# Editing a minibinder against minor allergen Can f 2-like

Target, minor allergen Can f 2-like from Leporidae: MRVLLLTVGLALLCHRLQAQGQQASALSGSWYTGAQASNNSAFLRPGGPFRVYVDTLDIIDGNMHAVLLLREDGQCKRVSVTAFKTDVEGEFLLDFRGHSKLYVVEAEPDSFLVLYKINQYEGQTSVLAELLVREPVTQDRILARFGSICEELGLSREQILLLDHKDRCQELRTGTPETGN

Starting minibinder: NPAIRAILEEFKNNPVARYHFARTLRREFEIGELGFSPETRAQMRAIAAAALAELGELFPPRDRRLLRRVARQQ

Co-folded model of the target and the binder:
């Protein structure tokens, strides 16, 4: 066992597995989509296929069960999806509007989660980064961290769409403080 | 080295793997946070040197500078 972990590649994998394992169950619960970025900006326009908002995540047997909110034909809807773990730590397969590999890039479970998606949809391959936050308004430090992560992943800060004050189908959220909040 | 070759193949097609490698190098070599053995650190330097030589254009400038610093440190 230890001999197999002596390479830097195995050390990096071991570190990722340890960090992901510790964070997996802690990622469950309520989230807001604070920002999105993509190399295909058309996908993130209002009504676009990836202009979607996470309501909840539930980590069950290492698989990521998400309730998504989206506006379709003028109406907000809930859609449940499952991202299935692979043999690669922090990697998931998701079939929603095409086929995606989904990666957990960085997380502070009580504050934020950054996801990166490589998607094939309608003959196009696109990448998307998503910033999930625990509070309805994204803190400046978290948005700055997301911007830095996006640049390291090959996206520019110009490609970042901040969603804090936009339509996120808030009326469908369970326990959201929108009335009087 | 076949282990290094396998890691470079992963780096070619996986920007998240490149991101995590760069972050791990910063945590180990700039901050000193992780405490890897001298043997593991030598392997990390070898991978950094190979990644810089073969895949340098895939890393952002900040990460390329990091690879360079790590590859040439004793």
């Amino acid at each position: 066992m230890r001999v197999l972990l002596l390479t830097v590649g195995l050390a990096l994998l071991c570190h990722r597995l340890q960090a992901q394992g510790q964070q997996a169950s802690a990622l469950s619960g309520s989230w807001y989509t604070g920002a999105q970025a993509s190399n295909n900006s058309a996908f993130l326009r209002p009504g676009g296929p990836f202009r979607v908002y996470v309501d909840t995540l539930d980590i069950i047997d290492g698989n990521m069960h998400a309730v998504l909110l989206l506006r379709e034909d003028g109406q907000c809807k809930r859609v449940s999806v499952t991202a299935f773990k692979t043999d690669v730590e922090g990697e998931f397969l998701l079939d929603f509007r095409g086929h995606s590999k989904l990666y957990v890039v960085e997380a502070e479970p009580d504050s934020f989660l950054v996801l990166y998606k490589i998607n094939q949809y309608e003959g196009q391959t696109s990448v998307l980064a998503e910033l999930l936050v625990r509070e309805p308004v994204t803190q400046d430090r978290i948005l700055a961290r997301f911007g830095s992560i996006c640049e390291e992943l090959g996206l520019s800060r110009e490609q970042i769409l901040l969603l804090d004050h936009k339509d996120r189908c808030q009326e469908l959220r369970t326990g959201t403080p929108e009335t009087g909040n | 080295n076949p282990a290094i070759r396998a890691i470079l193949e992963e780096f070619k097609n996986n920007p998240v793997a490149r991101y995590h490698f760069a972050r791990t190098l910063r945590r180990e070599f700039e901050i000193g946070e992780l405490g890897f053995s001298p043997e593991t650190r030598a392997q990390m330097r070898a991978i950094a040197a190979a990644a810089l030589a073969e895949l340098g254009e895939l890393f952002p400038p900040r990460d390329r500078r990091l690879l360079r610093r790590v590859a040439r440190q004793q």

All structures and outcomes here were computed rather than measured, so every statement about binding is a prediction from a modeled interface.

## 1. V16A and Q43D

Together, V16A and Q43D were predicted to destabilize the complex. Binder V16, in helix 2, had rested against target Y103, V105 and Y116, and Q43, in helix 3, against target T7 and V8. The variant could not be placed reliably. Alanine may have underfilled a hydrophobic patch, or aspartate may have suited its uncharged neighbors poorly.

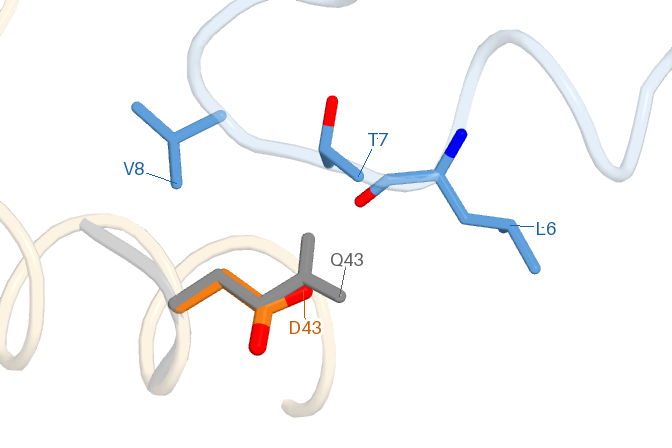
Q43D overlaid on the earlier pose near target L6, T7 and V8, with the old side chain gray, the new one orange and target residues blue. Dashes in these pictures mark polar contacts in a single prediction; a bond that most other predictions lack is treated as absent in the text.

## 2. A3K, V16N, Q43E and D63F

Predicted affinity was lower with A3K, V16N, Q43E and D63F, and no dependable pose emerged. Binder A3 had made no steady contact, while D63 had sat near the like charge of target E152. Any benefit from removing that charge was perhaps outweighed by putting polar asparagine at the hydrophobic site of binder V16.

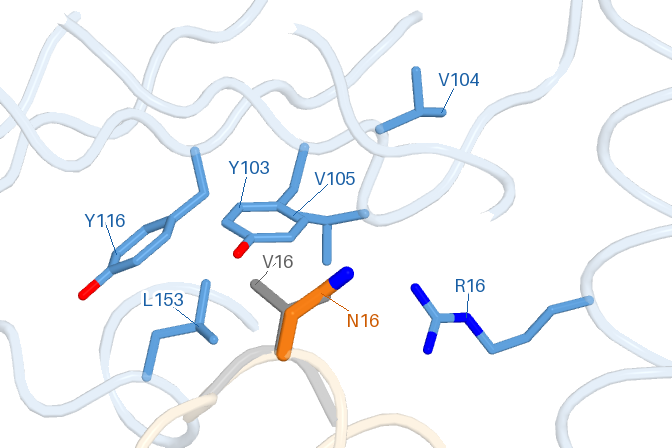
V16N overlaid on the earlier pose near target Y103, V105 and Y116.

## 3. A3Y, P15I, F36Y and M44I

The edits A3Y, P15I, F36Y and M44I were predicted to diminish binding, and left the pose uncertain. Of these binder residues, only P15 had steadily touched the target, at Y116. Proline often suits the first turn of a helix, so its loss may have affected shape as well as contact.

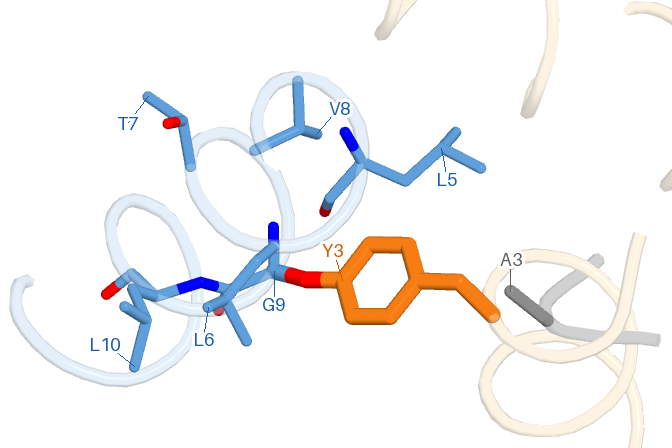
A3Y beside target L6, T7, V8 and L10.

## 4. F21Q, R23F, F36L and D63P

Combining F21Q, R23F, F36L and D63P lowered predicted affinity, again without a trustworthy pose. Binder F21 had lain against target L12, and R23 had formed a salt bridge with target E106. Glutamine was less hydrophobic, phenylalanine could not pair with an acid, and proline may have strained helix 4. The starting sequence remained the working design.

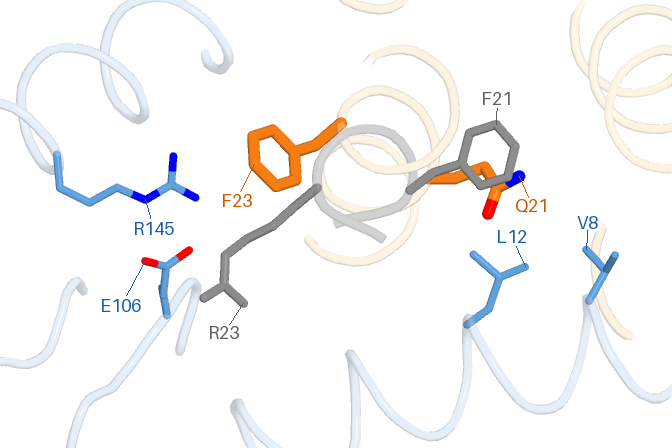
R23F and F21Q with target V8, L12, E106 and R145.

## 5. I7V, Y19V, H20F and D63N

The set I7V, Y19V, H20F and D63N was predicted to stabilize the complex and became the working design. In helix 4, binder N63 hydrogen-bonded to target E152, plausibly replacing repulsion with attraction.

The pose shifted. Binder V19 kept contact with target E152 and L153 but lacked the tyrosine's hydrogen bonds to target E106 and R145. Binder F20 leaned on target V105, whose backbone now bonded to binder R23 instead of H20. Binder V7 made no steady contact.

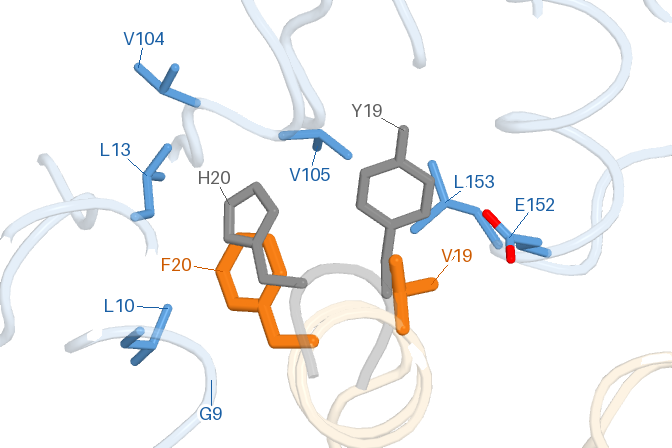
Y19V and H20F with target V104, V105, E152 and L153.

## 6. V19Y and F20H

Reverting with V19Y and F20H left predicted affinity about unchanged, and the working design stayed. Binder Y19 recovered its hydrogen bonds to target E106 and R145, and H20 took back the target V105 backbone from binder R23. Extra polar contacts thus brought no net benefit, suggesting that the earlier gain came from D63N, I7V or both.

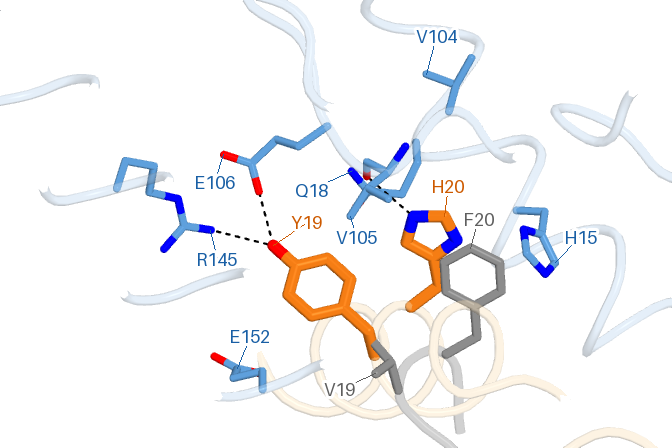
F20H and V19Y with target V105, E106, R145 and E152.

## 7. E10R and R23K

E10R with R23K was predicted to diminish binding. In a shifted pose, binder R10 only grazed target L10 and V88. Binder K23 kept the salt bridge to target E106 but lost the bond to the target V105 backbone. Arginine's broad guanidinium group may serve several partners better than lysine's single amino group.

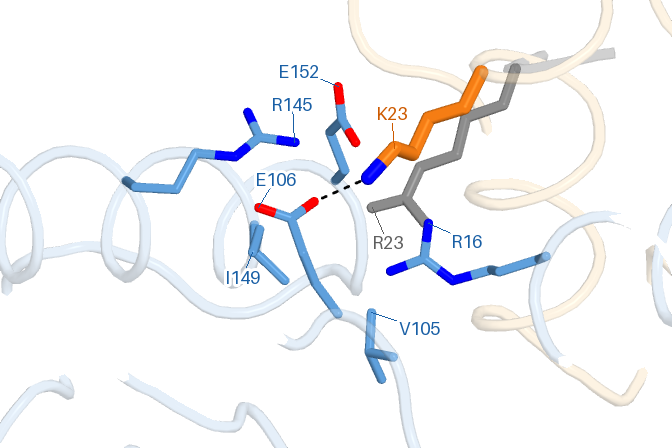
R23K with target V105, E106 and R145.

## 8. N1D and M44L

Predicted affinity was higher with N1D and M44L, and both were carried forward. Binder position 1 made no steady contact before or after. In helix 3, L44 brushed target L10, which binder V7 also reached as the pose shifted. Better hydrophobic coverage may have helped, but such modest contacts explained the gain only partly.

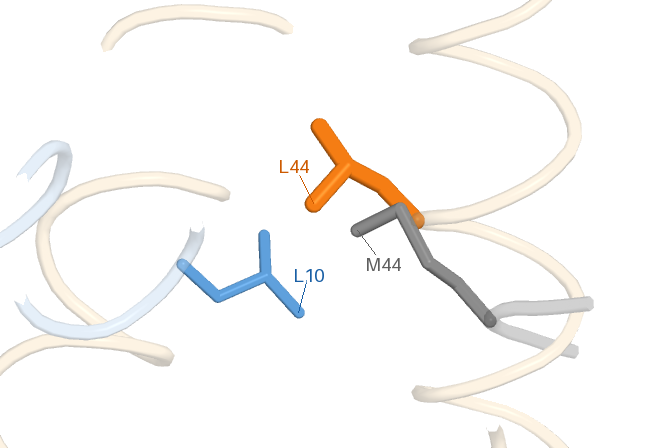
M44L beside target L10.

## 9. V16I, F20H, R23K and R27E

V16I, F20H, R23K and R27E were predicted to destabilize the complex severely, and no reliable pose remained. In the working design, binder V16 touched target Y103 and Y116, and F20 now nestled among target C14, H15, Q18 and V105. Binder R23 bonded to target Q18, V105 and E106, and R27 to the target L17 backbone. Altering this much of helix 2, including a charge reversal, obscured any single cause.

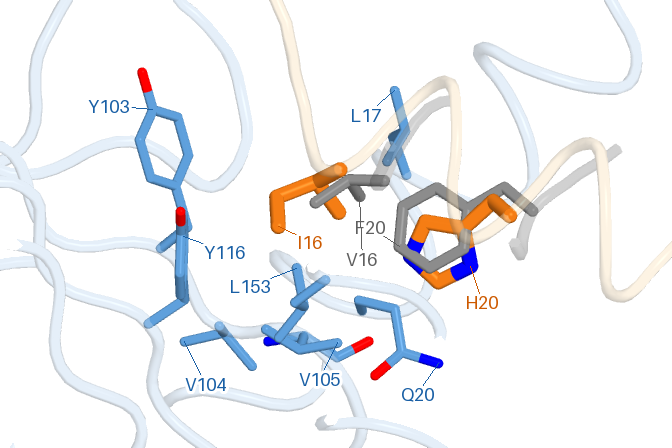
F20H and V16I with target Y103, V105 and Y116.

## 10. P60V

The single edit P60V was predicted to boost binding greatly and joined the working design. In the loop before helix 4, proline had touched target E152, whereas valine reached both E151 and E152. Binder R62 also gained a hydrogen bond to target S148. Releasing proline's backbone constraint may have let this segment settle against the target helix.

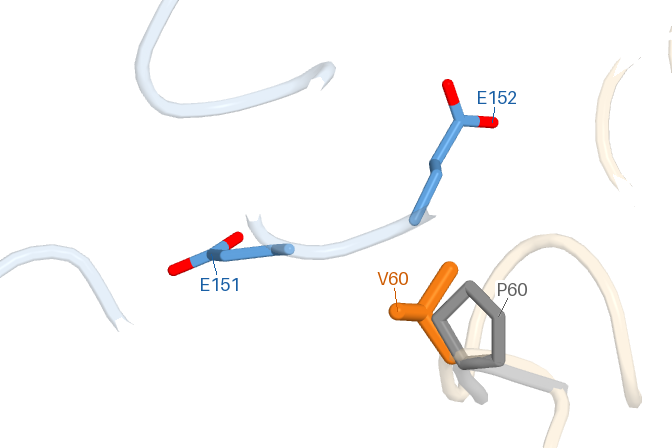
P60V beside target E151 and E152.

## 11. Q43R and L44F

Q43R and L44F raised predicted affinity and were both kept. Neither old residue had a steady contact in the current pose. Binder R43 merely skimmed target L6, but F44 spread across target L10, L13 and C14, and binder I47 also met target L10. The large nonpolar ring seemed the likelier contributor, although it was not tested alone.

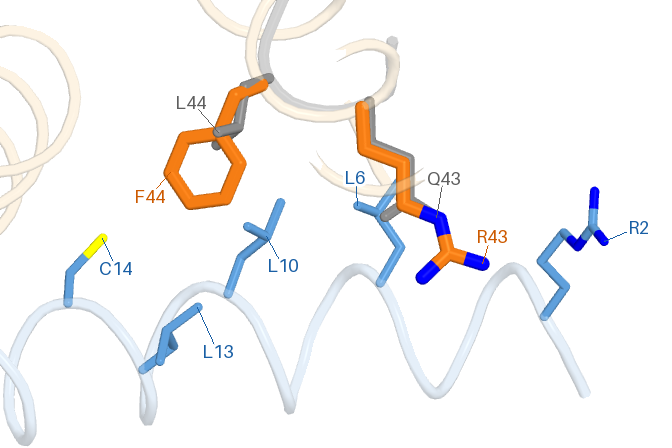
L44F and Q43R with target L6, L10, L13 and C14.

## 12. V7S, R23H, R43Q and F44Y

Predicted affinity was far lower with V7S, R23H, R43Q and F44Y. Binder H23 bonded to target E152 in place of arginine's partners. As the pose moved, binder Y44 lay against target L5 and V8, and binder F20 left target C14, H15 and Q18. Binder positions 7 and 43 had only glancing contacts throughout, so the shorter side chain at 23 or the hydroxyl at 44 seemed more likely responsible.

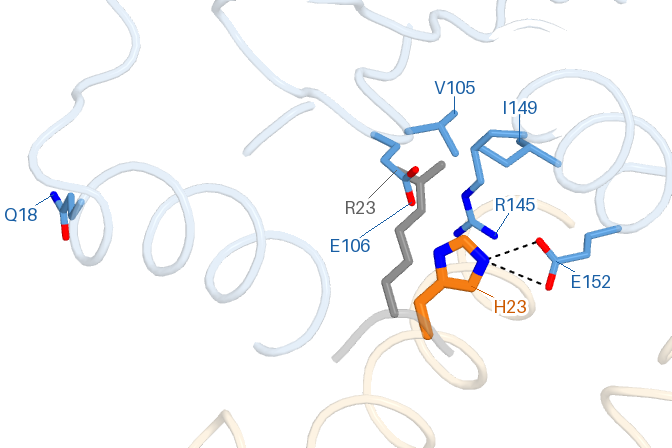
R23H with target Q18, V105, E106 and E152.

## 13. F20V and R23K

Pairing F20V with R23K was predicted to diminish binding sharply. Binder V20 touched only target L12, probably being too small for the ring's former site. Binder K23 retained the salt bridge to target E106 but lacked the bonds to target Q18 and V105. The shifted pose also separated binder N14, T24 and R27 from their contacts with target Y103, C14 and L17, respectively.

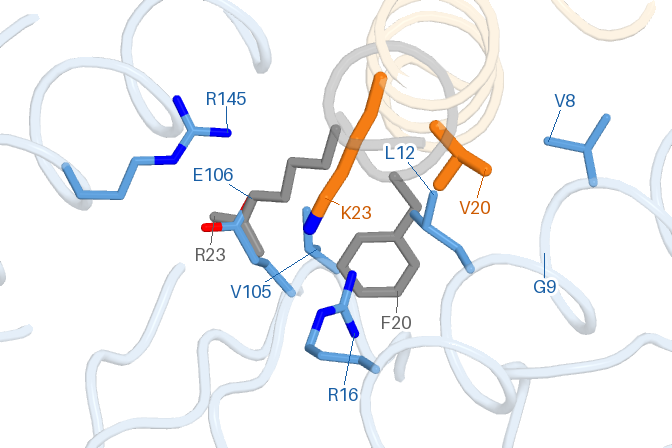
R23K and F20V with target L12, V105 and E106.

## 14. R27N and V60Y

R27N and V60Y were predicted to destabilize the complex markedly. Binder Y60 kept valine's contacts and added a hydrogen bond to target E151. However, N27 lost arginine's bonds to target Q20 and the L17 backbone, and binder F20 slipped away from target C14, H15 and Q18. A local gain apparently could not offset the wider rearrangement.

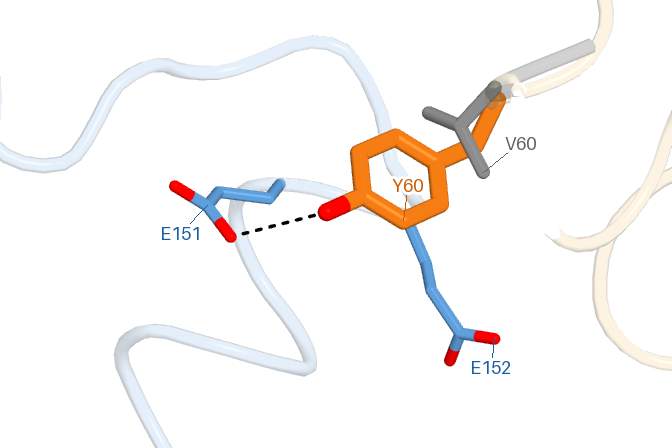
V60Y near target E151 and E152, with the old binder overlaid on the new pose.

## 15. A3E and R27N

With A3E and R27N, predicted affinity fell. Binder A3 had fitted against target L6, whereas E3 barely reached target L4, and N27 found no steady partner. Binder F20 again lost target C14, H15 and Q18. Because both R27N variants shifted this way, the long arginine may have helped hold the target's N-terminal helix in place.

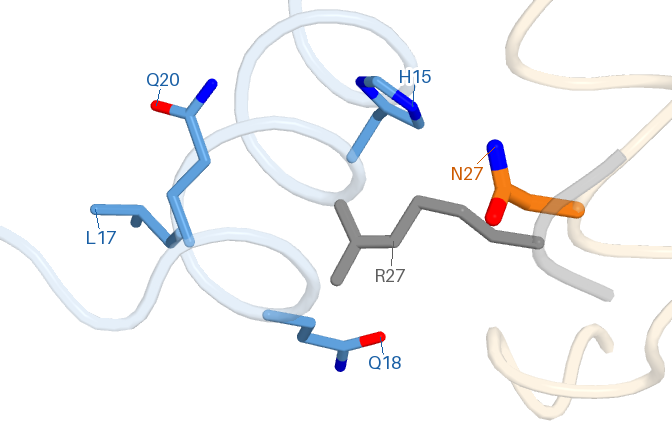
R27N with target H15, L17, Q18 and Q20.

## 16. R18E and R23W

R18E with R23W was predicted to reduce binding drastically, and the pose became unreliable. Binder R18 had lain at the edge of target E152 and L153, where glutamate could introduce repulsion. Bulky, neutral tryptophan could not reproduce binder R23's salt bridge to target E106.

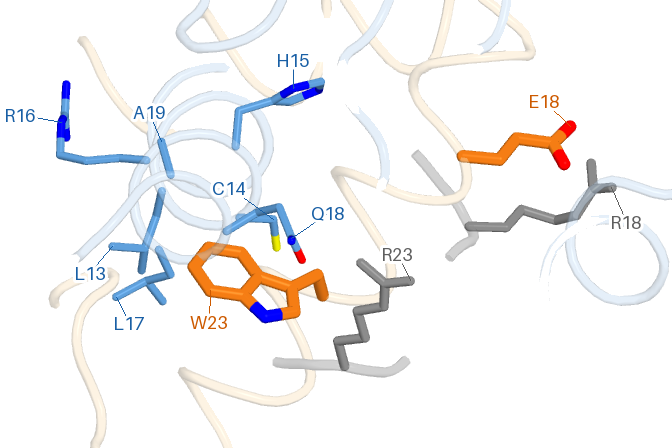
R23W and R18E overlaid on the earlier pose near target H15, L17 and Q18.

## 17. A3V, N14M, V19N and R43W

Predicted affinity dropped steeply with A3V, N14M, V19N and R43W, and no convincing pose was found. Methionine could not readily replace binder N14's hydrogen bond to target Y103, and N19 brought a polar amide to a site beside target L153. Larger side chains at binder positions 3 and 43 might also have crowded target L6.

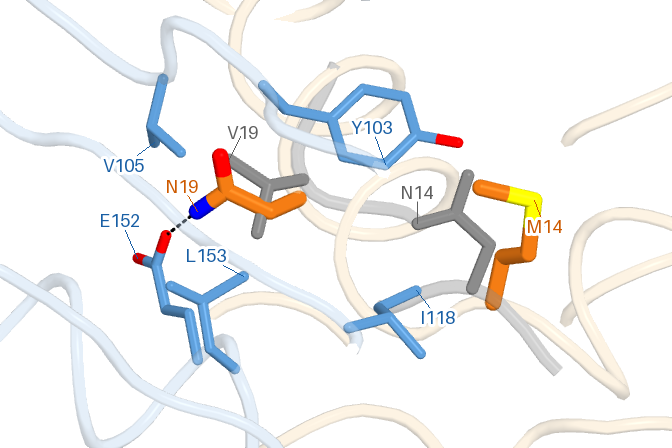
V19N and N14M with target Y103, E152 and L153.

## 18. F20Y

F20Y alone was predicted to diminish binding. Binder Y20 preserved the contacts with target C14, H15, Q18 and V105 and added a hydrogen bond to the target V104 backbone. The contacts did not explain the loss, though stripping water from the hydroxyl may have cost more than the bond returned.

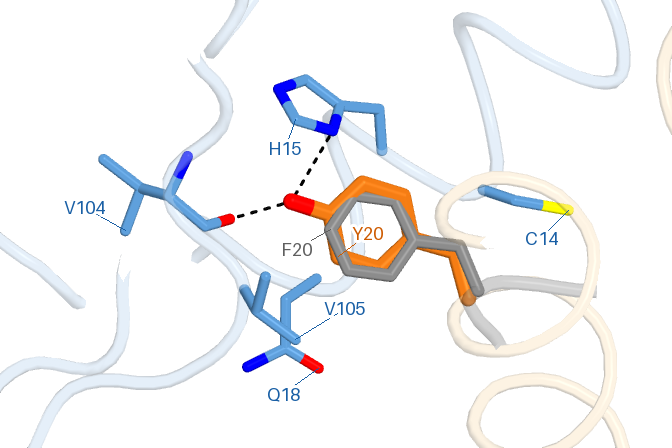
F20Y with target C14, H15, Q18, V104 and V105.

## The resulting design

The best design was variant 11, carrying N1D, I7V, Y19V, H20F, Q43R, M44F, P60V and D63N. Its modeled interface was confident, and its predicted affinity was far higher than at the start.

Final sequence: DPAIRAVLEEFKNNPVARVFFARTLRREFEIGELGFSPETRARFRAIAAAALAELGELFVPRNRRLLRRVARQQ

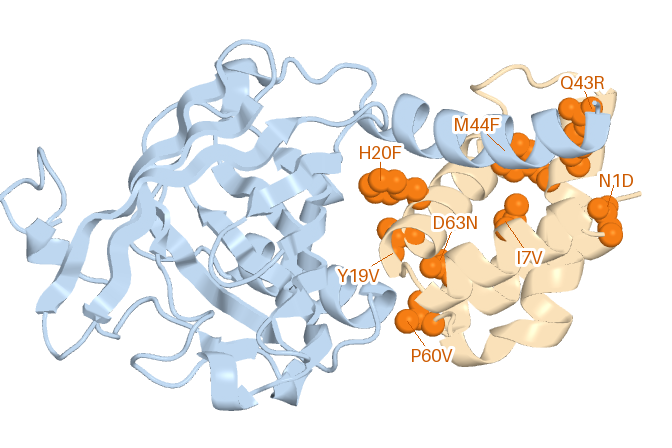
The final complex, with the target pale blue, the binder pale orange and side chains differing from the start as orange spheres.

## What the predictions favor

Along the target's N-terminal helix, the predictions favored nonpolar coverage: binder F44 and I47 around target L10 to C14, with binder L34 and F36 near target L17. At the target strands, binder P15 and V16 supplied compact hydrophobic surfaces, and N14 offered an amide to target Y103.

Binder helix 2 linked these regions. Position 20 favored phenylalanine over tyrosine in the final pose, although histidine had been tolerated earlier alongside Y19. Arginine appeared best suited to positions 23 and 27, reaching target E106, Q18, Q20 and backbone groups. Every replacement of either arginine accompanied lower predicted affinity, though always with other edits.

Beside target E151 and E152, the predictions favored valine at binder position 60, the clearest isolated gain, accompanied by positive R62 and neutral, polar N63. They argued against acidic side chains near target E152, against shrinking the hydrophobic anchors or making them polar, and against assuming that an extra hydrogen bond would improve the complex.